Fitting a minibinder to the strand edge of a DUF2793 protein

The exposed edge of a beta strand poses a particular chemical problem. Its backbone hydrogen bonds to water, so a binder must replace those bonds while also accommodating the greasy and charged side chains nearby. Our target, a DUF2793 domain-containing protein from Alphaproteobacteria, offered such an edge. All the structures and binding outcomes here came from computation, and none from measurement.

The target sequence: MDQFKNRASGLDSPGYNAASLAPDDGNDLAYVTRAVWVGVAGDLSVVLASGDAVTFKNASGWMPLRVKRLNATDTTASDVVGVW

The starting 75-residue minibinder: SGFFTIDLNNPDDAAYFLSMIKDEKEELEAELKEAEEESDDDEDGDGSEEEIAFIKDLIKSYDKQIKKYEKLLSS

In silico complex, binder last:
């Protein structure tokens, strides 16, 4: 699992956290995201913080999504990074 | 809760997504202002330069997307 973290520079801790998301129909993410990055465009099937299941067709780039779970079923996008 | 499909190439669905982008951009702008004010002080704060740079990059991305979707909706 790849993670994108701001490491402490010597003054303060990073202001955000990032991690690559592994699609998983059975488990919620450890954190609800504030945004996701879609590196390889495709369909993004997620469960949002509201509990709604949504498939975003033709997703790419930065998306302002509060994601609780990234589903494997119906997800064809890849290189998905969540930030929180 | 329900199941939804949102096709970002469909103009009606893109309008919904555009609304989400605009709302998040406003929140990011407020966060940026707060982070820059804390960064200007010598006292300890959470407004790191890395956080500020990330917020700015995200706002730039959302600005580009807003222009893209507004053009799509006006065609």
């Amino acid at each position: 699992m790849d993670q994108f973290k701001n490491r402490a520079s010597g003054l303060d801790s990073p202001g955000y956290n990032a991690a690559s998301l592994a699609p998983d129909d059975g488990n919620d993410l450890a954190y609800v995201t504030r945004a996701v990055w879609v590196g390889v465009a495709g369909d993004l099937s997620v469960v949002l913080a509201s509990g709604d299941a949504v498939t975003f067709k033709n997703a790419s780039g930065w998306m302002p999504l509060r994601v609780k779970r990234l589903n494997a079923t119906d997800t064809t996008a890849s290189d998905v990074v969540g930030v929180w | 809760s329900g199941f939804f499909t949102i096709d970002l190439n469909n103009p009606d669905d893109a309008a919904y997504f555009l609304s989400m982008i605009k709302d998040e951009k406003e929140e990011l702008e407020a966060e940026l202002k707060e982070a820059e004010e804390e960064s200007d002080d010598d006292e300890d704060g959470d407004g790191s330069e890395e956080e500020i740079a990330f917020i700015k990059d995200l706002i730039k991305s959302y600005d580009k997307q807003i222009k893209k979707y507004e053009k799509l909706l006006s065609s």

The binder paired a short strand with the target's Ala53 to Lys57, and laid two helices across a patch around the target's Trp62 and Pro64, near Arg34 and Arg66. Each mutant was compared with the parent, the best design up to that point.

We begin with M20A and Y62T. The binder's Met20 only grazed the target's Pro64 and Leu65, while its Tyr62 rested on Trp62 and Pro64. Against the target, this form was predicted to perform on a par with the parent. Ala20 made no lasting contact, and Thr62 hydrogen bonded to the target's Trp62, perhaps offsetting the lost ring packing.

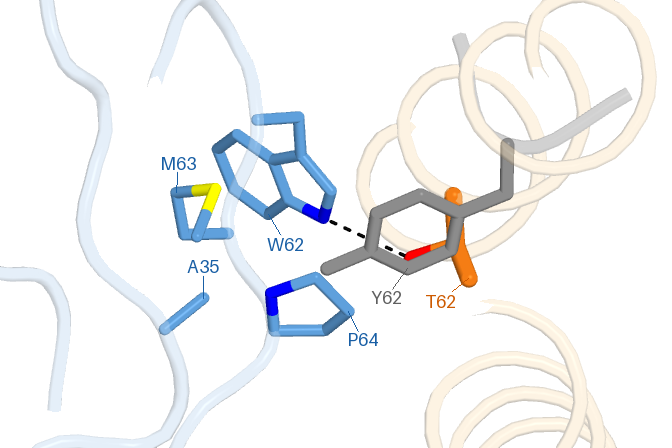
Y62T near the target's Trp62 and Pro64, with the old side chain gray, the new one orange and target residues blue. Only one of the repeated predictions is pictured each time, with dashes for its possible hydrogen bonds; the discussion ignores those that don't recur across predictions.

L8Y and N9Q altered the loop after the binder's strand. Leu8 made a backbone hydrogen bond with the target's Lys57 and touched Ala59, and Asn9 lay against the target's Asn58. In silico, affinity declined relative to the parent. Tyr8 touched Asn58 but lost the backbone bond, Gln9 found no stable partner, and the binder's Asp7 lost its hydrogen bond to Asn58. The end of the pairing had apparently loosened.

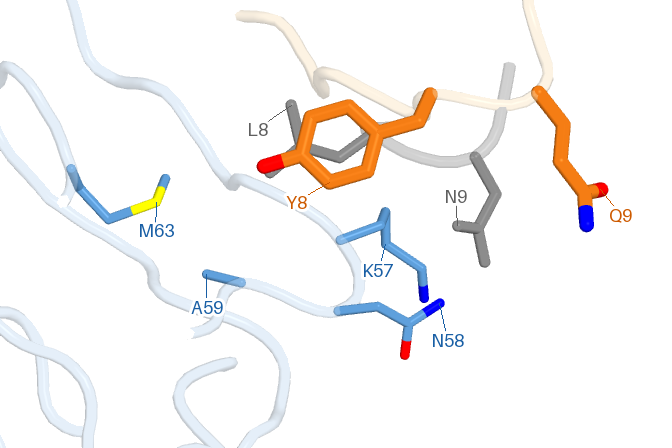
L8Y and N9Q beside the target's Lys57, Asn58 and Ala59.

Next came I6L with Q65N. The binder's Ile6 sat on the target's Val54 and Phe56 and paired with Thr55 and Lys57, while its Gln65 hydrogen bonded to the backbone of Trp62. It seemed from the model that this mutant bound less strongly than the parent. Leu6 kept the isoleucine's contacts, but Asn65 lost the hydrogen bond and lay on the target's Pro64. The shorter amide may have fallen short of the backbone.

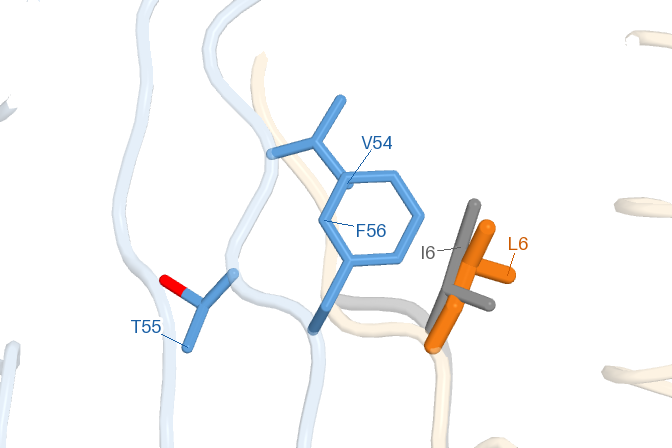
I6L with the target's Val54, Thr55 and Phe56.

G2L, L8W and E50M were combined. The binder's Gly2 shared a backbone bond with the target's Ala53, Leu8 met Lys57 and Ala59, and Glu50 brushed Pro14 and Tyr16. This form was predicted to perform worse than the parent. Trp8 kept its backbone bond and reached the target's Met63 and Pro64, which the binder's Phe17 ceased to touch, suggesting that one ring displaced the other. Met50 settled on the target's Phe4 and Pro14, but Leu2 lost the bond to Ala53.

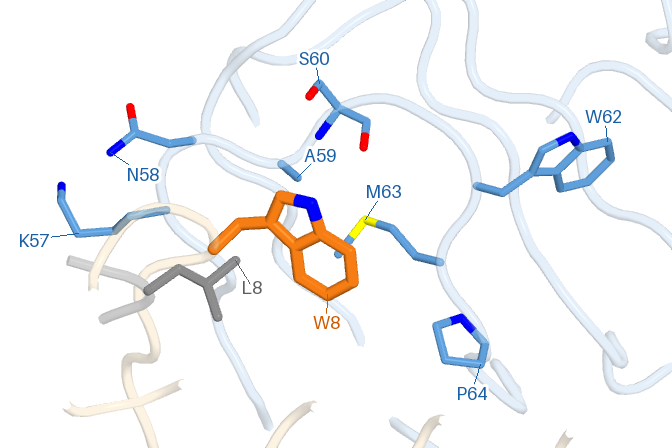
L8W near the target's Lys57, Ala59, Met63 and Pro64.

L8M and N9M replaced the two loop residues that met the target's Lys57, Asn58 and Ala59. Computed affinity fell far below the parent's. The mutant could not be placed on the target with confidence, so there were no reliable contacts to explain the drop.

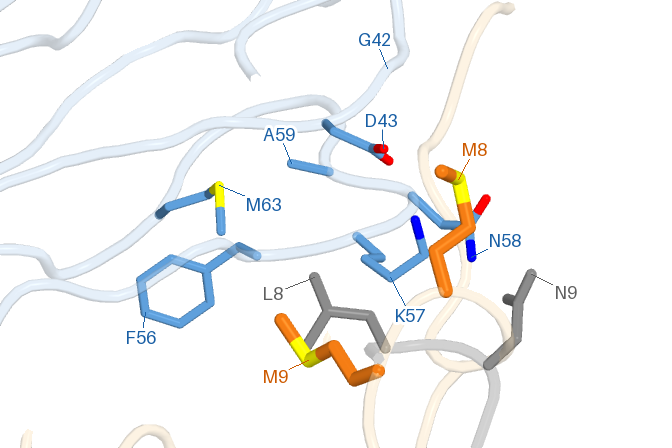
L8M and N9M, overlaid on the parent's pose, near the target's Lys57, Asn58 and Ala59.

S48T and L58M lay in the binder's second helix, where Ser48 had no regular target partner and Leu58 leaned on the target's Trp62. The mutant appeared, in the model, to bind about as strongly as the parent. Thr48 stayed out of the interface and Met58 still covered Trp62, so one aliphatic chain could probably stand in for another.

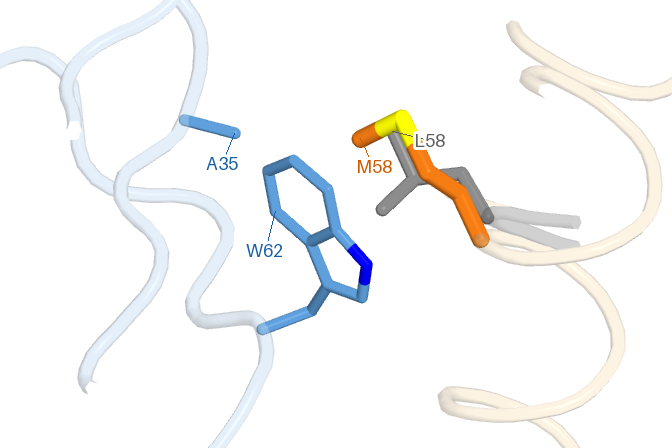
L58M beside the target's Ala35 and Trp62.

L8P and Y62I changed the binder's leucine at the target's Lys57 and Ala59, and its tyrosine on Trp62 and Pro64. Against the target, predicted performance was far worse than the parent's. The binder shifted, Pro8 touched Lys57 without the backbone bond, and Ile62 kept only Pro64. The binder's Asp7 and Asn9 also let go of Asn58. Proline has no amide hydrogen and restricts the backbone, which plausibly disrupted the pairing.

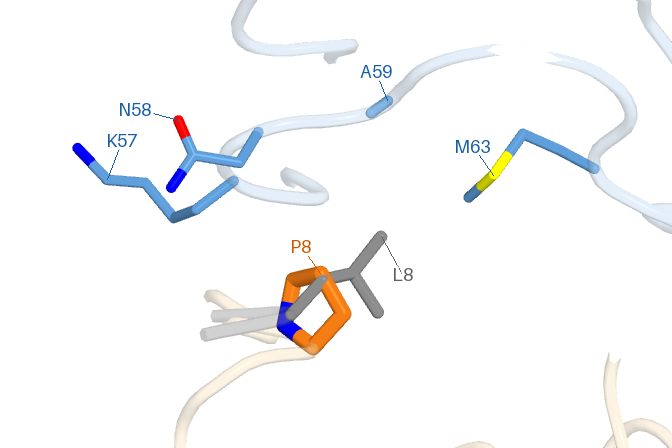
L8P near the target's Lys57, Asn58 and Ala59.

S1Y, F4Y and E50N came together. The binder's Ser1 hydrogen bonded to the backbone of the target's Gly51, its Phe4 covered Asp52 and Val54 while pairing with Ala53 and Thr55, and Glu50 skimmed Pro14 and Tyr16. In silico, affinity was on par with the parent. Tyr1 traded the hydrogen bond for packing on Gly51, Tyr4 reproduced the phenylalanine's contacts, and Asn50 touched Pro14. The added hydroxyl at position 4 seemed to be tolerated.

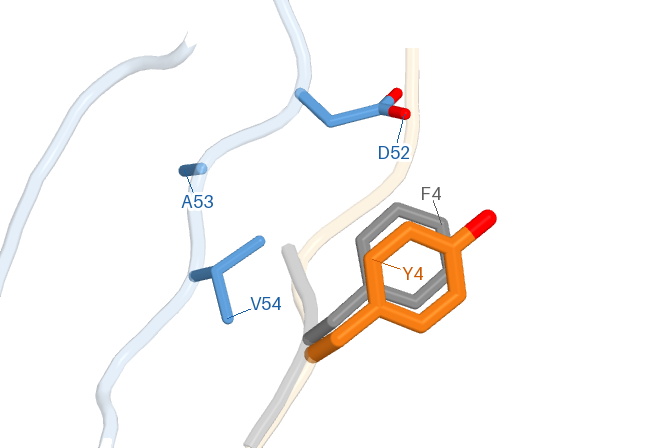
F4Y with the target's Asp52, Ala53 and Val54.

I6L returned, now with E51F. The binder's Ile6 sat on the target's Val54 and Phe56, and its Glu51 lay against Gly15. This mutant was predicted to bind more strongly than the parent, and both changes were carried forward. Leu6 and Phe51 kept their predecessors' partners, so the contacts did not explain the gain. An aromatic face may suit the exposed backbone of a glycine better than a carboxylate does, though neither change was tested alone.

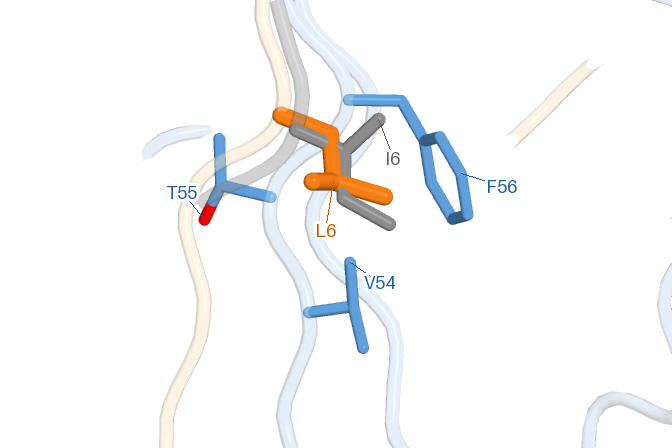
I6L against the target's Val54, Thr55 and Phe56.

F4L and L6M changed the binder's strand, where Phe4 covered the target's Asp52 and Val54, and Leu6 covered Val54 and Phe56. The modelled form performed on a par with the new parent. Leu4 touched only Val54 and Met6 only Phe56, and the binder's Gly2 lost its bond to Ala53. Both new residues kept their backbone pairing, which may have mattered more than exact side-chain shape.

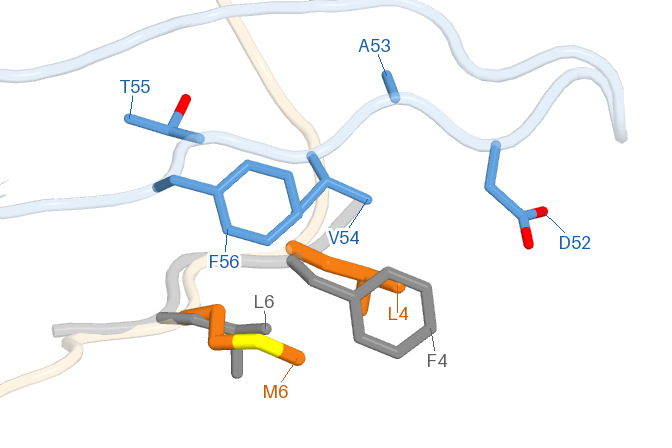
F4L and L6M along the target's strand from Asp52 to Phe56.

Then came F17W, I21Y and E50G. The binder's Phe17 nestled against the target's Phe56, Met63 and Pro64, Ile21 against Pro64, and Glu50 against Pro14. Computed affinity declined relative to the parent. Trp17 lost Pro64, and Gly50 left the interface. Tyr21 kept Pro64 and hydrogen bonded to the backbone of the target's Trp62, while the binder's Gln65 lost its own bond there. The larger rings may simply have competed for occupied space.

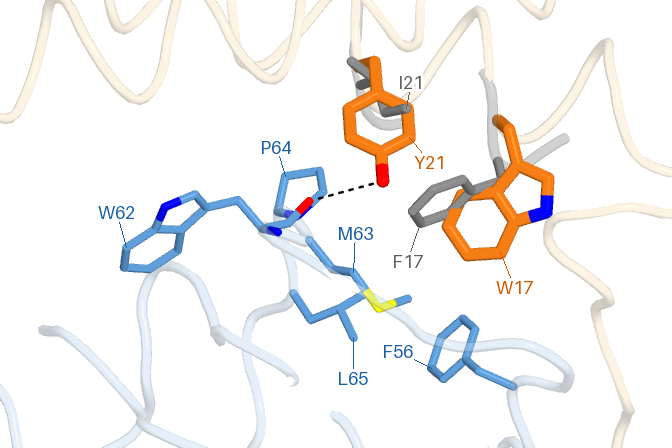
F17W and I21Y near the target's Phe56, Trp62, Met63 and Pro64.

I21W and L58F replaced the binder's isoleucine on the target's Pro64 and its leucine on Trp62. It seemed from the model that this mutant bound far less strongly than the parent. Trp21 added a contact with Trp62, and Phe58 spread onto the target's Arg34, Ala35 and Val83. However, the binder's Glu24 lost its salt bridge to Arg34, and its Phe54 and Gln65 lost their hold on Trp62. The extra bulk probably crowded out existing interactions.

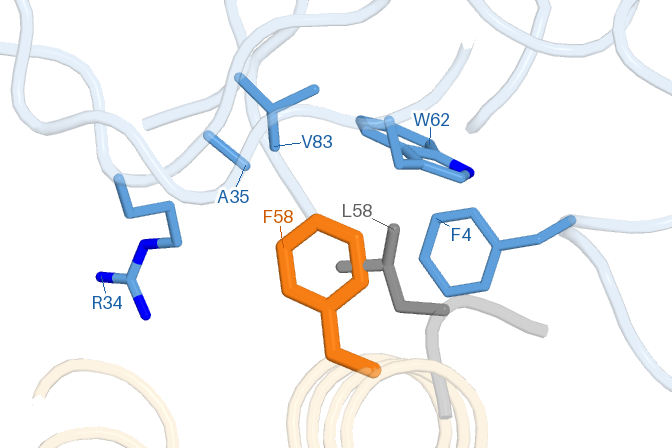
L58F among the target's Arg34, Ala35, Trp62 and Val83.

F3N was paired with F4Y. The binder's Phe3 lay on the target's Ala53, and its Phe4 on Asp52 and Val54. Against the target, this form was predicted to outperform the parent, and it became the new parent. Asn3 scarcely reached Ala53, while Tyr4 preserved the packing and pairing. The contacts gave no clear reason, although a polar residue at position 3 might better suit a partly exposed spot.

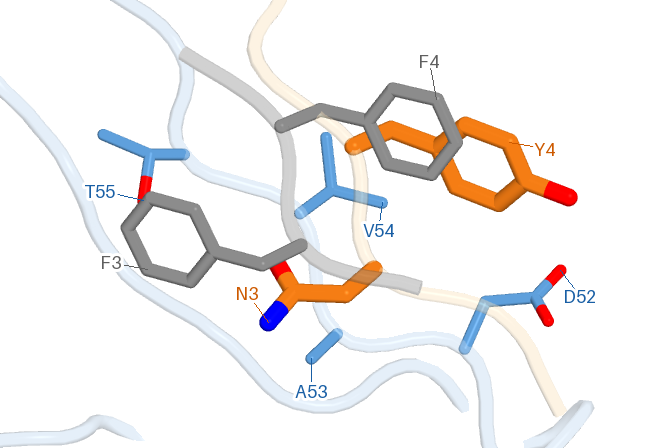
F3N and F4Y along the target's strand from Asp52 to Thr55.

G2N came with A35V. The binder's Gly2 now hydrogen bonded through its backbone to the target's Asp52 and Ala53, and the binder's Ala35 had no lasting target contact. In silico, affinity fell below the parent's. Asn2 kept both bonds and Val35 stayed clear of the target, but the binder's Glu24 lost its bridge to Arg34. Valine, which favors helices less than alanine, may have disturbed the first helix.

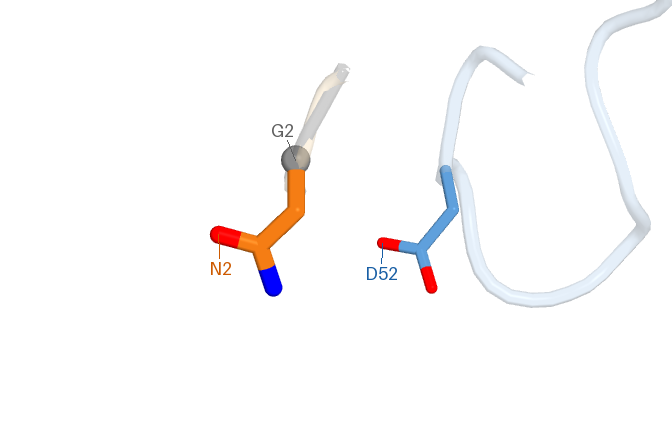
G2N beside the target's Asp52.

S1D and D46Q followed. The binder's Ser1 touched and hydrogen bonded to the target's Gly51, whereas Asp46 had no regular partner on the target. The mutant was predicted to bind less strongly than the parent. Neither new residue held a contact. Asp1 may have been repelled by the target's nearby Asp52.

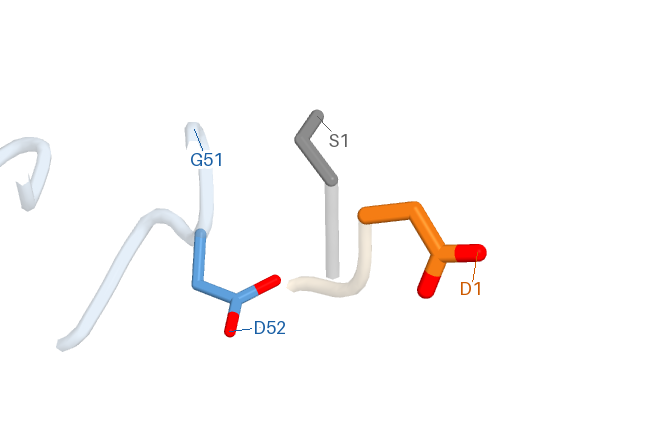
S1D near the target's Gly51 and Asp52.

T5A and D7K changed two binder residues that lay against the target's Lys57, with Asp7 also hydrogen bonding to Asn58. The modelled form performed worse than the parent. Ala5 just brushed Thr55, Lys7 touched Lys57 without bonding to Asn58, and the binder's Gly2 lost its backbone bonds. Lost packing and a positive charge beside a lysine could both have weakened the pairing.

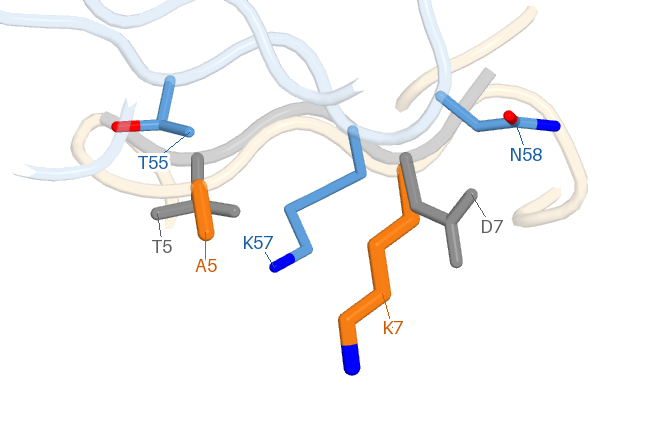
T5A and D7K near the target's Thr55, Lys57 and Asn58.

G2N reappeared with E43P and S61G. The binder's Gly2 bonded to the target's Asp52 and Ala53, Glu43 sat in a loop off the interface, and Ser61 touched the target's Trp62. Computed affinity improved over the parent, and all three changes were kept. Asn2 retained the backbone bonds, Pro43 stayed off the target, and Gly61 hardly touched Trp62. The binder's Phe54 left Trp62, but Leu58 gained the target's Ala35, and Gln65 gained the target's Ser60 and Gly61. Removing the serine side chain may have let the helix settle, or proline may have stiffened the loop.

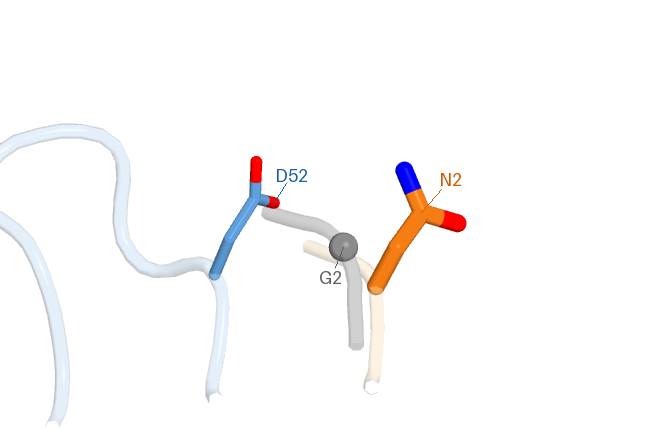
G2N next to the target's Asp52.

I21V and E27K lay in the binder's first helix, where Ile21 rested on the target's Pro64 and Glu27 by now only grazed Arg66. In the model, this mutant seemed to bind about as strongly as the parent, which was retained. Val21 still reached Pro64. Lys27 brought like charge near Arg66, and the binder's Glu24 lost its bridge to Arg34, so the contacts did not explain the unchanged outcome.

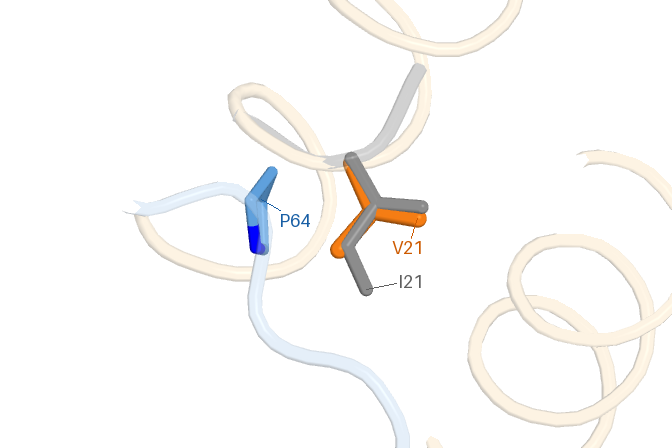
I21V beside the target's Pro64.

The best design therefore carried G2N, F3N, F4Y, I6L, E43P, E51F and S61G. It was predicted to bind far better than the starting design, with a confidently modelled interface.

Its sequence: SNNYTLDLNNPDDAAYFLSMIKDEKEELEAELKEAEEESDDDPDGDGSEEFIAFIKDLIKGYDKQIKKYEKLLSS

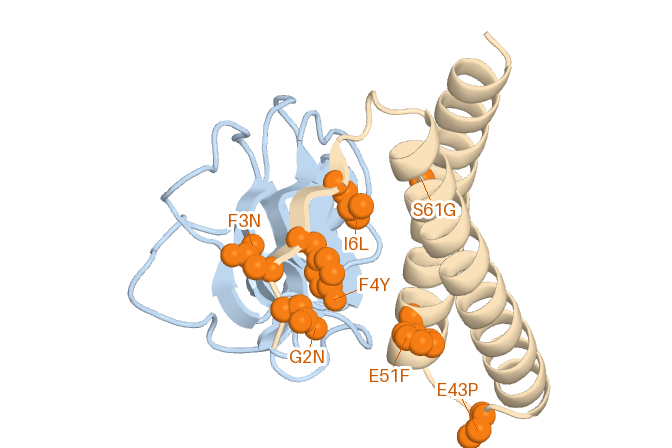
The final complex, with the target pale blue, the binder pale orange and side chains that differ from the start as orange spheres.

So what did this target want? The predictions favored backbone pairing from binder positions 2, 4, 6 and 8 to the target's Ala53, Thr55 and Lys57. They accepted aromatic or leucine side chains at 4 and aliphatic ones at 6, over Val54 and Phe56. They favored keeping serine at 1, threonine at 5, aspartate at 7, leucine at 8 and asparagine at 9.

On the helices, the predictions favored Phe17 and a modest aliphatic residue at 21 on the target's Pro64, leucine or methionine at 58 on Trp62, and glutamine at 65 to reach the target's backbone. The best design also had Phe51 on the target's Gly15, Phe54 on Tyr16 and Val83, Tyr62 on Trp62, and Glu24 and Glu31 facing the arginines.

Since changes always came in groups, the cautions remained inferences. The predictions disfavored replacing Leu8, placing acid at 1 or base at 7, and putting larger rings at 17, 21 or 58, where new contacts came at the expense of old ones.